Biochemist: The target is a DUF982 domain-containing protein from Mesorhizobium sediminum.

Target sequence: MRNAAFQRPVTVLVGLGFPRSIASVREVFAYLEDVPRLLRDEVYHATCDACRDALTERCSPQEAHDVFVAYARRRGVLLDEPLATTGLRSQGQLVRT

Starting minibinder: MTLEEAKELVRRHFEIVRRKLPGLLRELFERRLESLAAELLEFIDDDEGFDDYVLYIIRSAERYSGVRLSPEDFEEIRREIWEERDRALRQ

Modelled complex:
Amino acid sequence: MRNAAFQRPVTVLVGLGFPRSIASVREVFAYLEDVPRLLRDEVYHATCDACRDALTERCSPQEAHDVFVAYARRRGVLLDEPLATTGLRSQGQLVRT
Amino acid sequence: MTLEEAKELVRRHFEIVRRKLPGLLRELFERRLESLAAELLEFIDDDEGFDDYVLYIIRSAERYSGVRLSPEDFEEIRREIWEERDRALRQ
């Protein structure tokens, strides 16, 4: 079975704001299974379809990655700032890269 | 319910959960707040949908904070969150 791994992980905010690293199509599905049912709209289903296509090799893992990033940005859960976990990055300290 | 009212309700949920599950980072919560409040508006008056939301925010906090609530604490937090919703809807 194809592992459909991403070149770089995508970090999303779960629940009340916990960061979760998503590194493959399989991990996207695990994340999507936690989404409340009333929030499973057409963008949700399009994301599922893209991920399913990547697992069946009808598209690349990168295409599924890009669809998931767009979904996460649209839902407001994408964490794309460098190391904002503690809020200390802006003070010039090296916390994590 | 307005988005600002939903944000205030979600802030109350954050404080309720944080009392028992202290691993939550306020900075990341604030980045999540508006999106979660917008989601809440879609199911605030649907009992099953709201309970799914309640379980979602408690269980995810348990998973990432490394704390497993006793059944009594779990139900106490769930009850408090439900009470805040009912109070908000009476207005």
């Amino acid at each position: 079975m194809r592992n459909a791994a991403f070149q770089r992980p995508v970090t999303v905010l779960v629940g009340l704001g916990f960061p979760r690293s998503i590194a493959s199509v399989r991990e996207v599905f695990a994340y999507l299974e936690d989404v409340p049912r009333l929030l499973r709209d057409e963008v949700y289903h399009a994301t599922c379809d893209a991920c399913r296509d990547a697992l069946t090799e009808r598209c690349s893992p990168q295409e599924a990655h890009d669809v998931f990033v767009a979904y996460a940005r649209r839902r407001g859960v994408l964490l794309d700032e460098p190391l904002a976990t503690t809020g200390l990055r802006s003070q010039g300290q090296l916390v994590r890269t | 319910m307005t988005l600002e009212e939903a944000k205030e309700l979600v802030r109350r949920h954050f404080e309720i959960v944080r009392r028992k599950l202290p691993g939550l980072l306020r900075e990341l919560f604030e980045r999540r707040l508006e999106s979660l409040a917008a989601e809440l508006l879609e199911f605030i008056d649907d009992d099953e949908g709201f309970d799914d939301y309640v379980l979602y925010i408690i269980r995810s906090a348990e998973r990432y904070s490394g704390v497993r609530l006793s059944p009594e604490d779990f139900e106490e937090i769930r009850r408090e969150i439900w009470e805040e919703r009912d109070r908000a809807l009476r207005q």

All structures and binding outcomes here are computed predictions, not measurements.

The first design has H13R and R31Y. Binder H13 grazes target L16, and R31 forms a salt bridge with target E81. What do these edits do to binding?

Structural biologist: They weaken predicted binding. R13 has no steady contact, while Y31 lies against target L13 and L79. That packing may not repay the lost salt bridge, though either edit could be responsible.

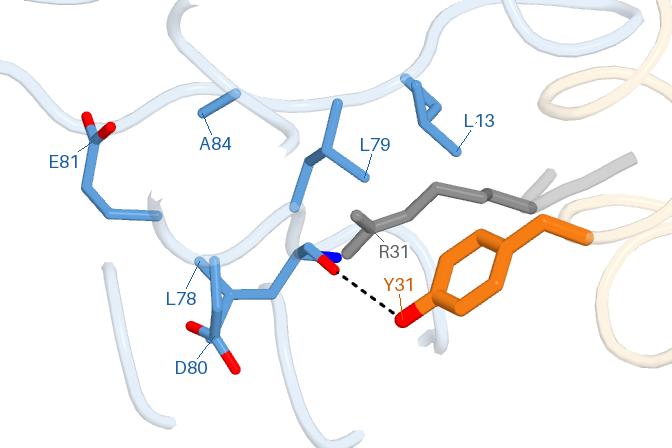
R31Y near target L13, L79 and E81, with the old side chain gray, the new one orange and target residues blue. Throughout, dashed lines are the polar contacts of just the one model drawn; the text counts only contacts that most of the models share.

Biochemist: Binder R32 touches target L13, L16 and G17 and hydrogen-bonds to the G15 backbone. R63 pairs with target D34 near R20, and Y64 meets target F18. What are R32K, R63M and Y64F likely to do?

Structural biologist: Likely diminish binding greatly. No reliable pose emerges, so lost arginine interactions are only a possible cause.

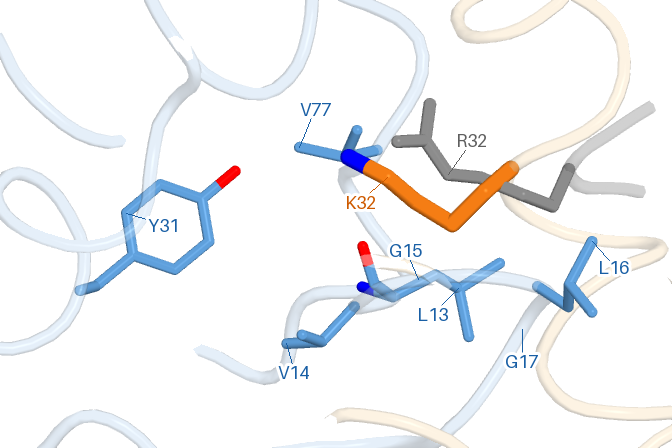
R32K overlaid on the earlier pose, near target L13, G15 and L16.

Biochemist: Binder L24 touches target L16 and F18. E39 and E42 meet target L39, with E39 also pairing with target R75. Would you expect L24Y, E39Y and E42P to destabilise the complex?

Structural biologist: Yes, likely severely. The binder can't be placed with confidence. Proline lacks a backbone amide hydrogen and may disrupt helix 2.

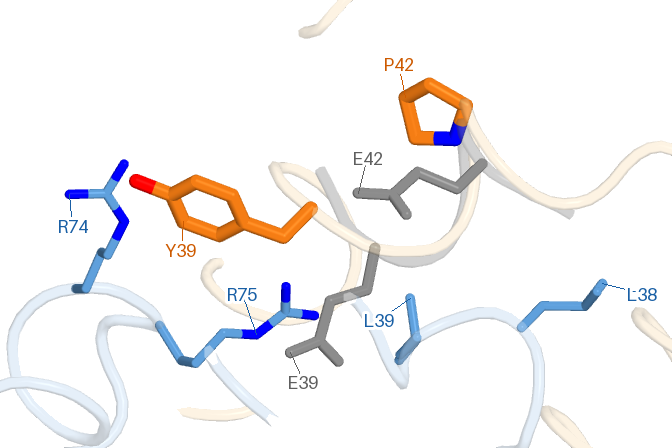
E39Y and E42P overlaid on the earlier pose, near target L39 and R75.

Biochemist: L28E, R32D and Y64R change binder L28, which rests on target L13 and P19, and two residues contacting the target's L16 and F18 region. How does this rank against the working design, still our starting sequence?

Structural biologist: The working design is predicted to bind far more strongly. The variant has no convincing pose, perhaps because its new charges suit that nonpolar patch poorly.

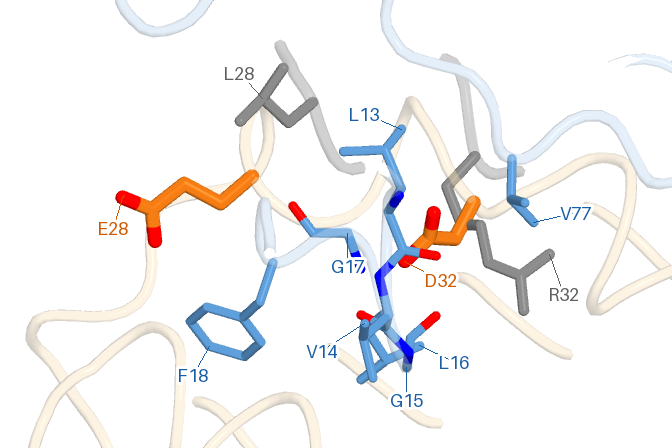
R32D and L28E overlaid on the earlier pose, near target L13, L16 and F18.

Biochemist: What do L25F, L28T and R31K do? Binder L25 has no steady partner, whereas L28 meets target L13 and P19, and R31 target E81.

Structural biologist: Predicted binding holds about steady. F25 reaches target T97, T28 keeps target L13 and hydrogen-bonds to the G17 backbone, and K31 touches target L79. Gains may offset losses, and the edits aren't kept.

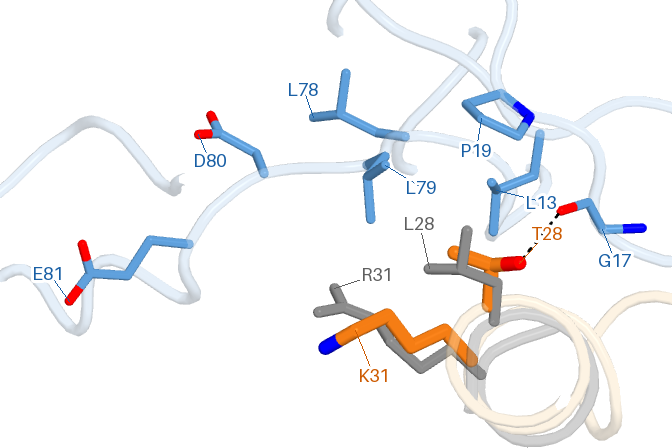
L28T and R31K near target L13, G17 and L79.

Biochemist: Binder E42 touches target L39, while S60 skims target V14, G15, L16 and F18. What are E42V and S60I likely to do?

Structural biologist: Likely diminish binding sharply, leaving no dependable pose. Isoleucine might crowd the target loop, and both β-branched replacements are less than ideal in helices.

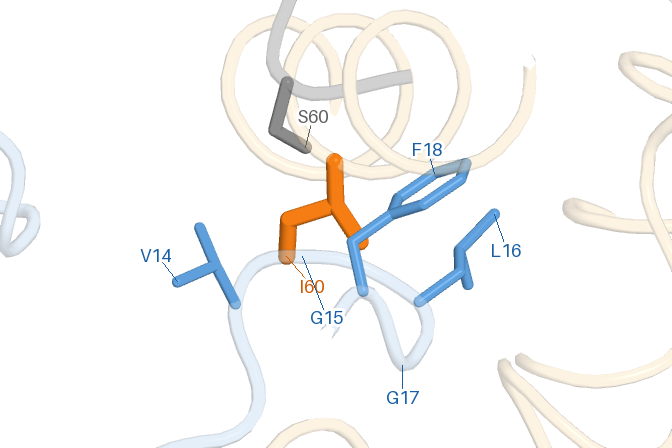
S60I overlaid on the earlier pose, near target V14 through F18.

Biochemist: Would R32L and E39A destabilise the complex, given the old residues' bonds to target G15 and R75?

Structural biologist: No, stability likely stays about the same, and the working design stands. L32 contacts target L13, L16 and V77, while A39 hardly reaches target L39. Nonpolar packing may compensate for the missing polar bonds.

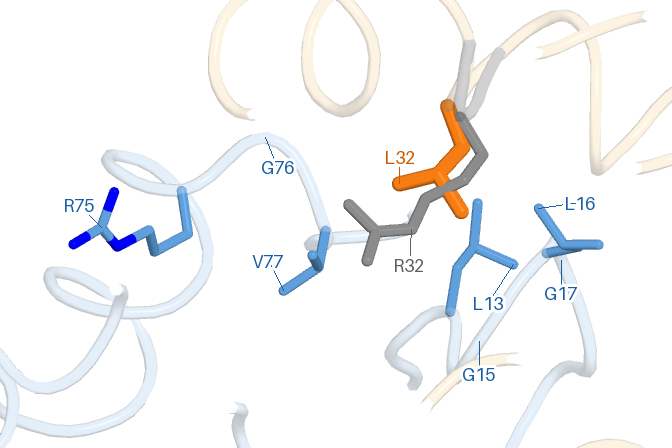
R32L near target L13, L16 and V77.

Biochemist: L28E and R32H replace two binder residues that rest on target L13. Which binds more strongly, variant or working design?

Structural biologist: The working design, by prediction. E28 only brushes the target. H32 touches target L13 and V77 and hydrogen-bonds to the backbone of G76 instead of G15. Poorer coverage of that patch may contribute.

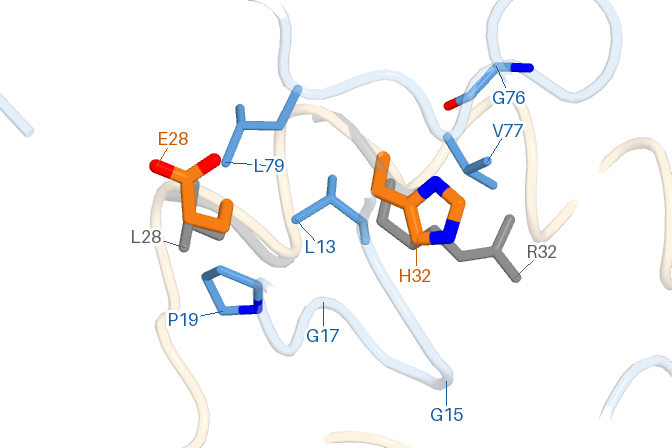
R32H and L28E near target L13, G76 and V77.

Biochemist: Binder D46 touches target L38, and L28 covers target L13 and P19. What do L28K and D46N do?

Structural biologist: Nothing notable to predicted binding, so neither is kept. N46 retains target L38, and K28 makes only glancing contacts, suggesting leucine isn't essential there.

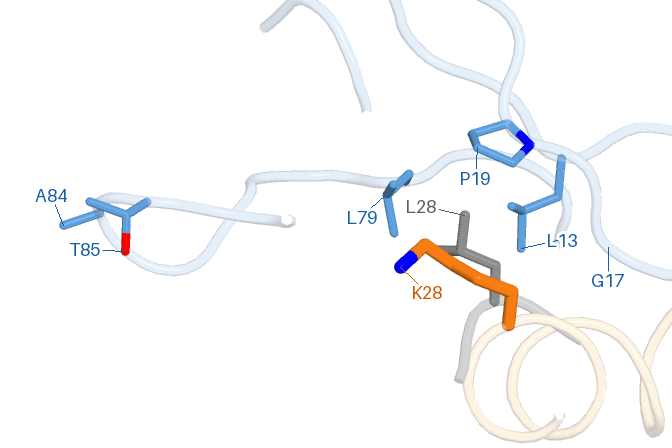
L28K near target L13, G17 and P19.

Biochemist: What are E39D and D46S likely to do? The old residues contact target L39 and R75, and target L38, respectively.

Structural biologist: Likely enhance binding, and both enter the working design. D39 keeps the packing and salt bridge with a shorter side chain. S46 eases off target L38, which binder F43 now contacts, so smaller residues may permit a closer fit.

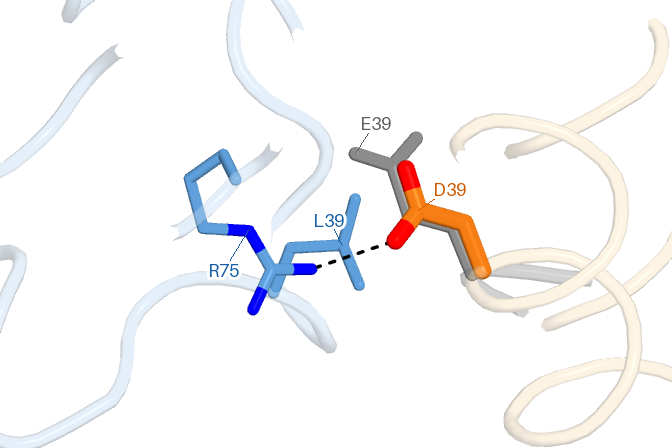
E39D near target L39 and R75.

Biochemist: Binder L36 and I57 both sit against target L16. Would L36V and I57E destabilise the complex?

Structural biologist: Yes, it is likely destabilised. V36 scarcely reaches target L16, although E57 touches it and hydrogen-bonds to its backbone. That leucine probably prefers fuller, nonpolar surroundings.

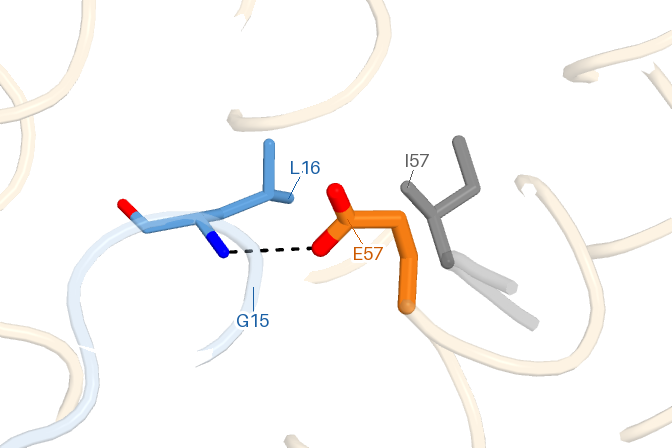
I57E near target G15 and L16.

Biochemist: Binder L21 has no steady contact, G23 grazes target F18, and Y64 now touches target V14, F18 and R20, hydrogen-bonding to the last. Rank L21F, G23S and Y64A against the working design.

Structural biologist: The variant is predicted to bind more strongly, and all three carry forward. F21 and S23 only skim target F18, A64 still contacts it, and binder L24 gains target G17. The tyrosine seems dispensable, but these contacts don't clearly explain the gain.

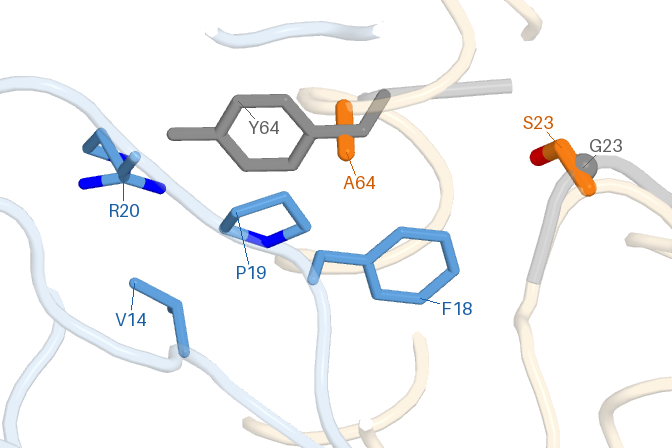
Y64A and G23S near target V14, F18 and R20.

Biochemist: Binder F29 and L36 both press against target L16. What do F29Y and L36G do?

Structural biologist: They greatly weaken predicted binding, and the pose becomes uncertain. Glycine removes packing and may loosen helix 2, while tyrosine could bring a hydroxyl into greasy surroundings.

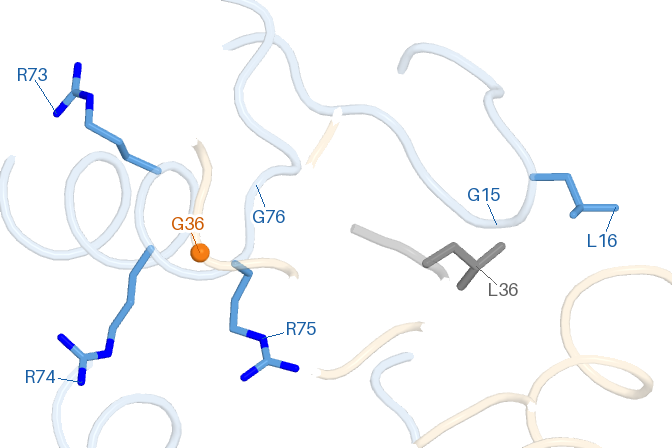
L36G overlaid on the earlier pose, near target G15 and L16.

Biochemist: Binder L24 covers target L16 through F18, and R31 now grazes target L13 and L79. Y56 contacts target V14, G15, D34 and P36, hydrogen-bonding to the G15 backbone. What are L24Q, R31L and Y56F likely to do?

Structural biologist: Likely diminish binding a great deal. No trustworthy pose remains. Losing the tyrosine hydroxyl or making position 24 polar could each matter.

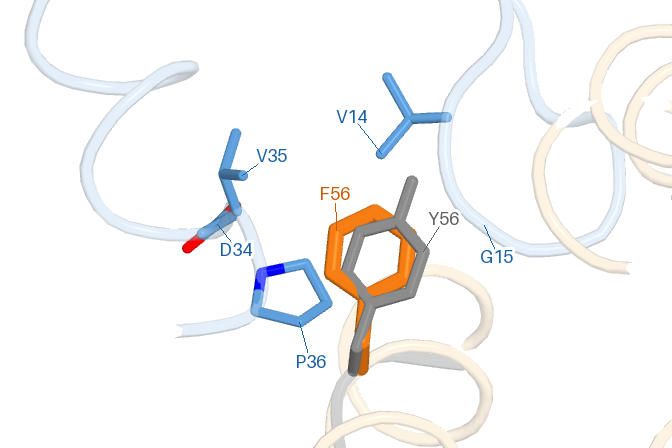
Y56F overlaid on the earlier pose, near target G15, D34 and P36.

Biochemist: Binder F14 grazes target L16, I57 rests on it, and L28 meets target L13 and P19. Would F14I, L28I and I57E destabilise the complex?

Structural biologist: Yes, likely by a lot. The binder shifts: I14 and E57 contact target L16, but I28 loses its predecessor's partners, and L24 leaves target L16 and G17. Charge beside that leucine is again a suspect.

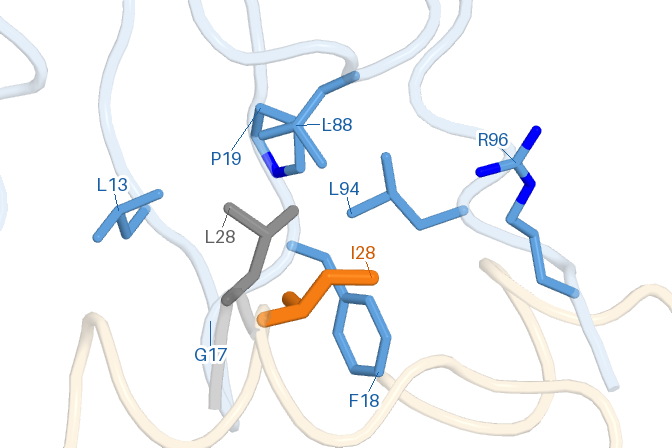
L28I with target L13, G17 and P19.

Biochemist: Binder V10 just reaches target L16, and F43 lies on target L38 and L39. How do V10A and F43I rank against the working design?

Structural biologist: The variant appears stronger in the predictions and becomes the working design. A10 has no steady contact, and I43 keeps both target leucines. Isoleucine may fit them better, but the contacts leave the gain unexplained.

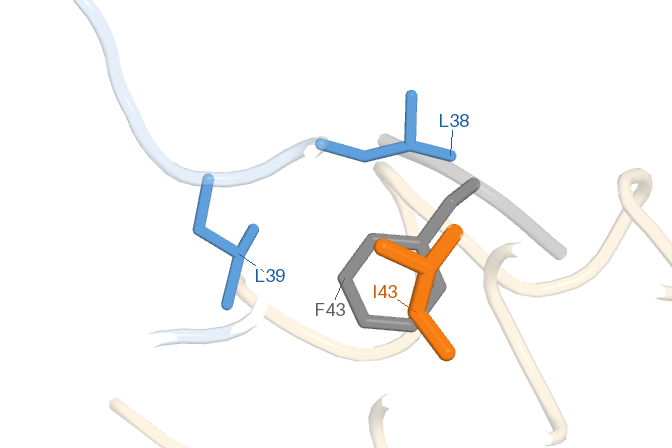
F43I near target L38 and L39.

Biochemist: Binder R32 bonds to target G15 and touches L13, L16, G17 and V77 there, while G49 skims target L38. What do R32Y and G49W do?

Structural biologist: They weaken modelled binding severely. Y32 leaves target G15 through G17 and hydrogen-bonds to the target's L78 backbone, while W49 meets target R37 and L38. Binder L36 and I43 lose target L16 and L39 respectively, suggesting the rings disturb neighboring packing.

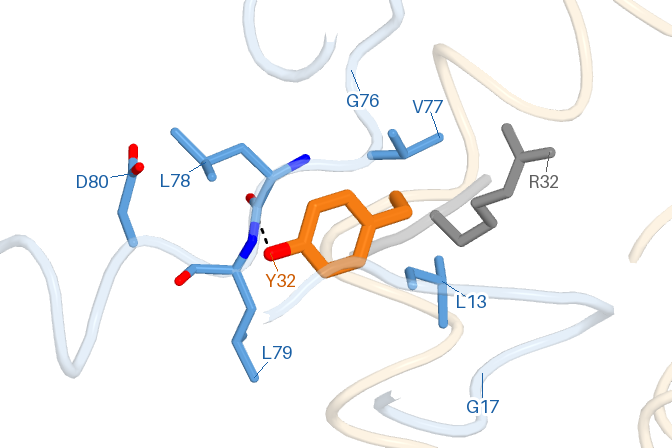
R32Y near target L13, G76, V77 and L78.

Biochemist: Binder E42 touches target L39 and now pairs with target R75, and I57 meets target G15 and L16. What are E42W and I57M likely to do?

Structural biologist: Likely diminish binding greatly. W42 moves to target L38, and M57 keeps only target L16. The lost salt bridge is a plausible contributor.

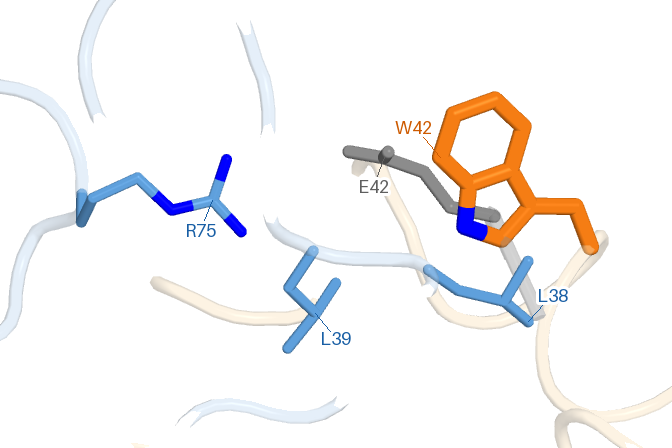
E42W near target L38, L39 and R75.

Biochemist: Binder E27 has no steady partner, while D52 touches target P36 and hydrogen-bonds to the R37 backbone. Would E27I and D52W destabilise the complex?

Structural biologist: Yes, that's the prediction. I27 grazes target T86, and W52 spreads over target D34 through P36 without the hydrogen bond. It may crowd its neighbors, since binder Y56 loses target P36 and R63 loses its bridge to target D34.

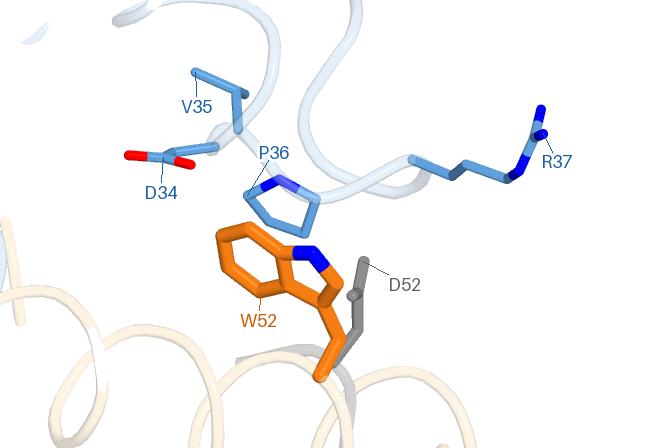
D52W near target D34 through R37.

Biochemist: Which design is best overall?

Structural biologist: The one carrying V10A, L21F, G23S, E39D, F43I, D46S and Y64A. It has a confidently modelled interface and is predicted to bind far better than the start.

Its sequence: MTLEEAKELARRHFEIVRRKFPSLLRELFERRLESLAADLLEIIDSDEGFDDYVLYIIRSAERASGVRLSPEDFEEIRREIWEERDRALRQ

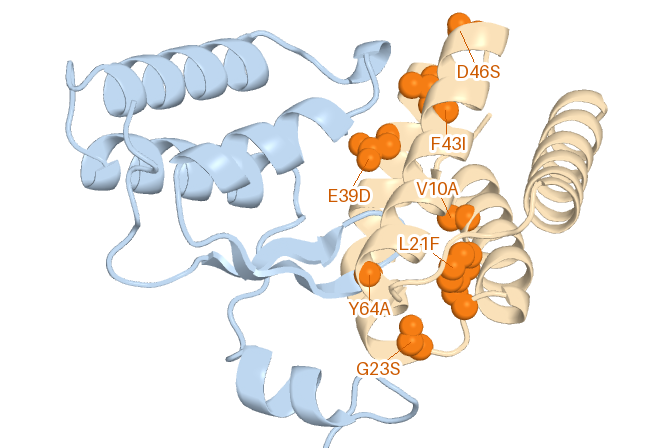
The final complex, with the target pale blue, the binder pale orange and side chains that differ from the start as orange spheres.

Biochemist: What does this target want from a binder?

Structural biologist: The edits came in groups, so individual roles are inferred. The predictions favor nonpolar side chains around target L16, supplied by binder V17, L24, F29, L36 and I57, with alanine at 64 sufficient beside target F18. Binder Y56 and R32 hydrogen-bond to the target's G15 backbone, though leucine can serve at 32.

They also favor a hydrophobic residue at binder position 43 against target L38 and L39, acids at 39 and 42 facing target R75, and aspartate at 52 for the target's R37 backbone. They argue against acids at binder positions 28 and 57, bulky rings at 32, 42, 49 and 52, and proline or glycine within helix 2.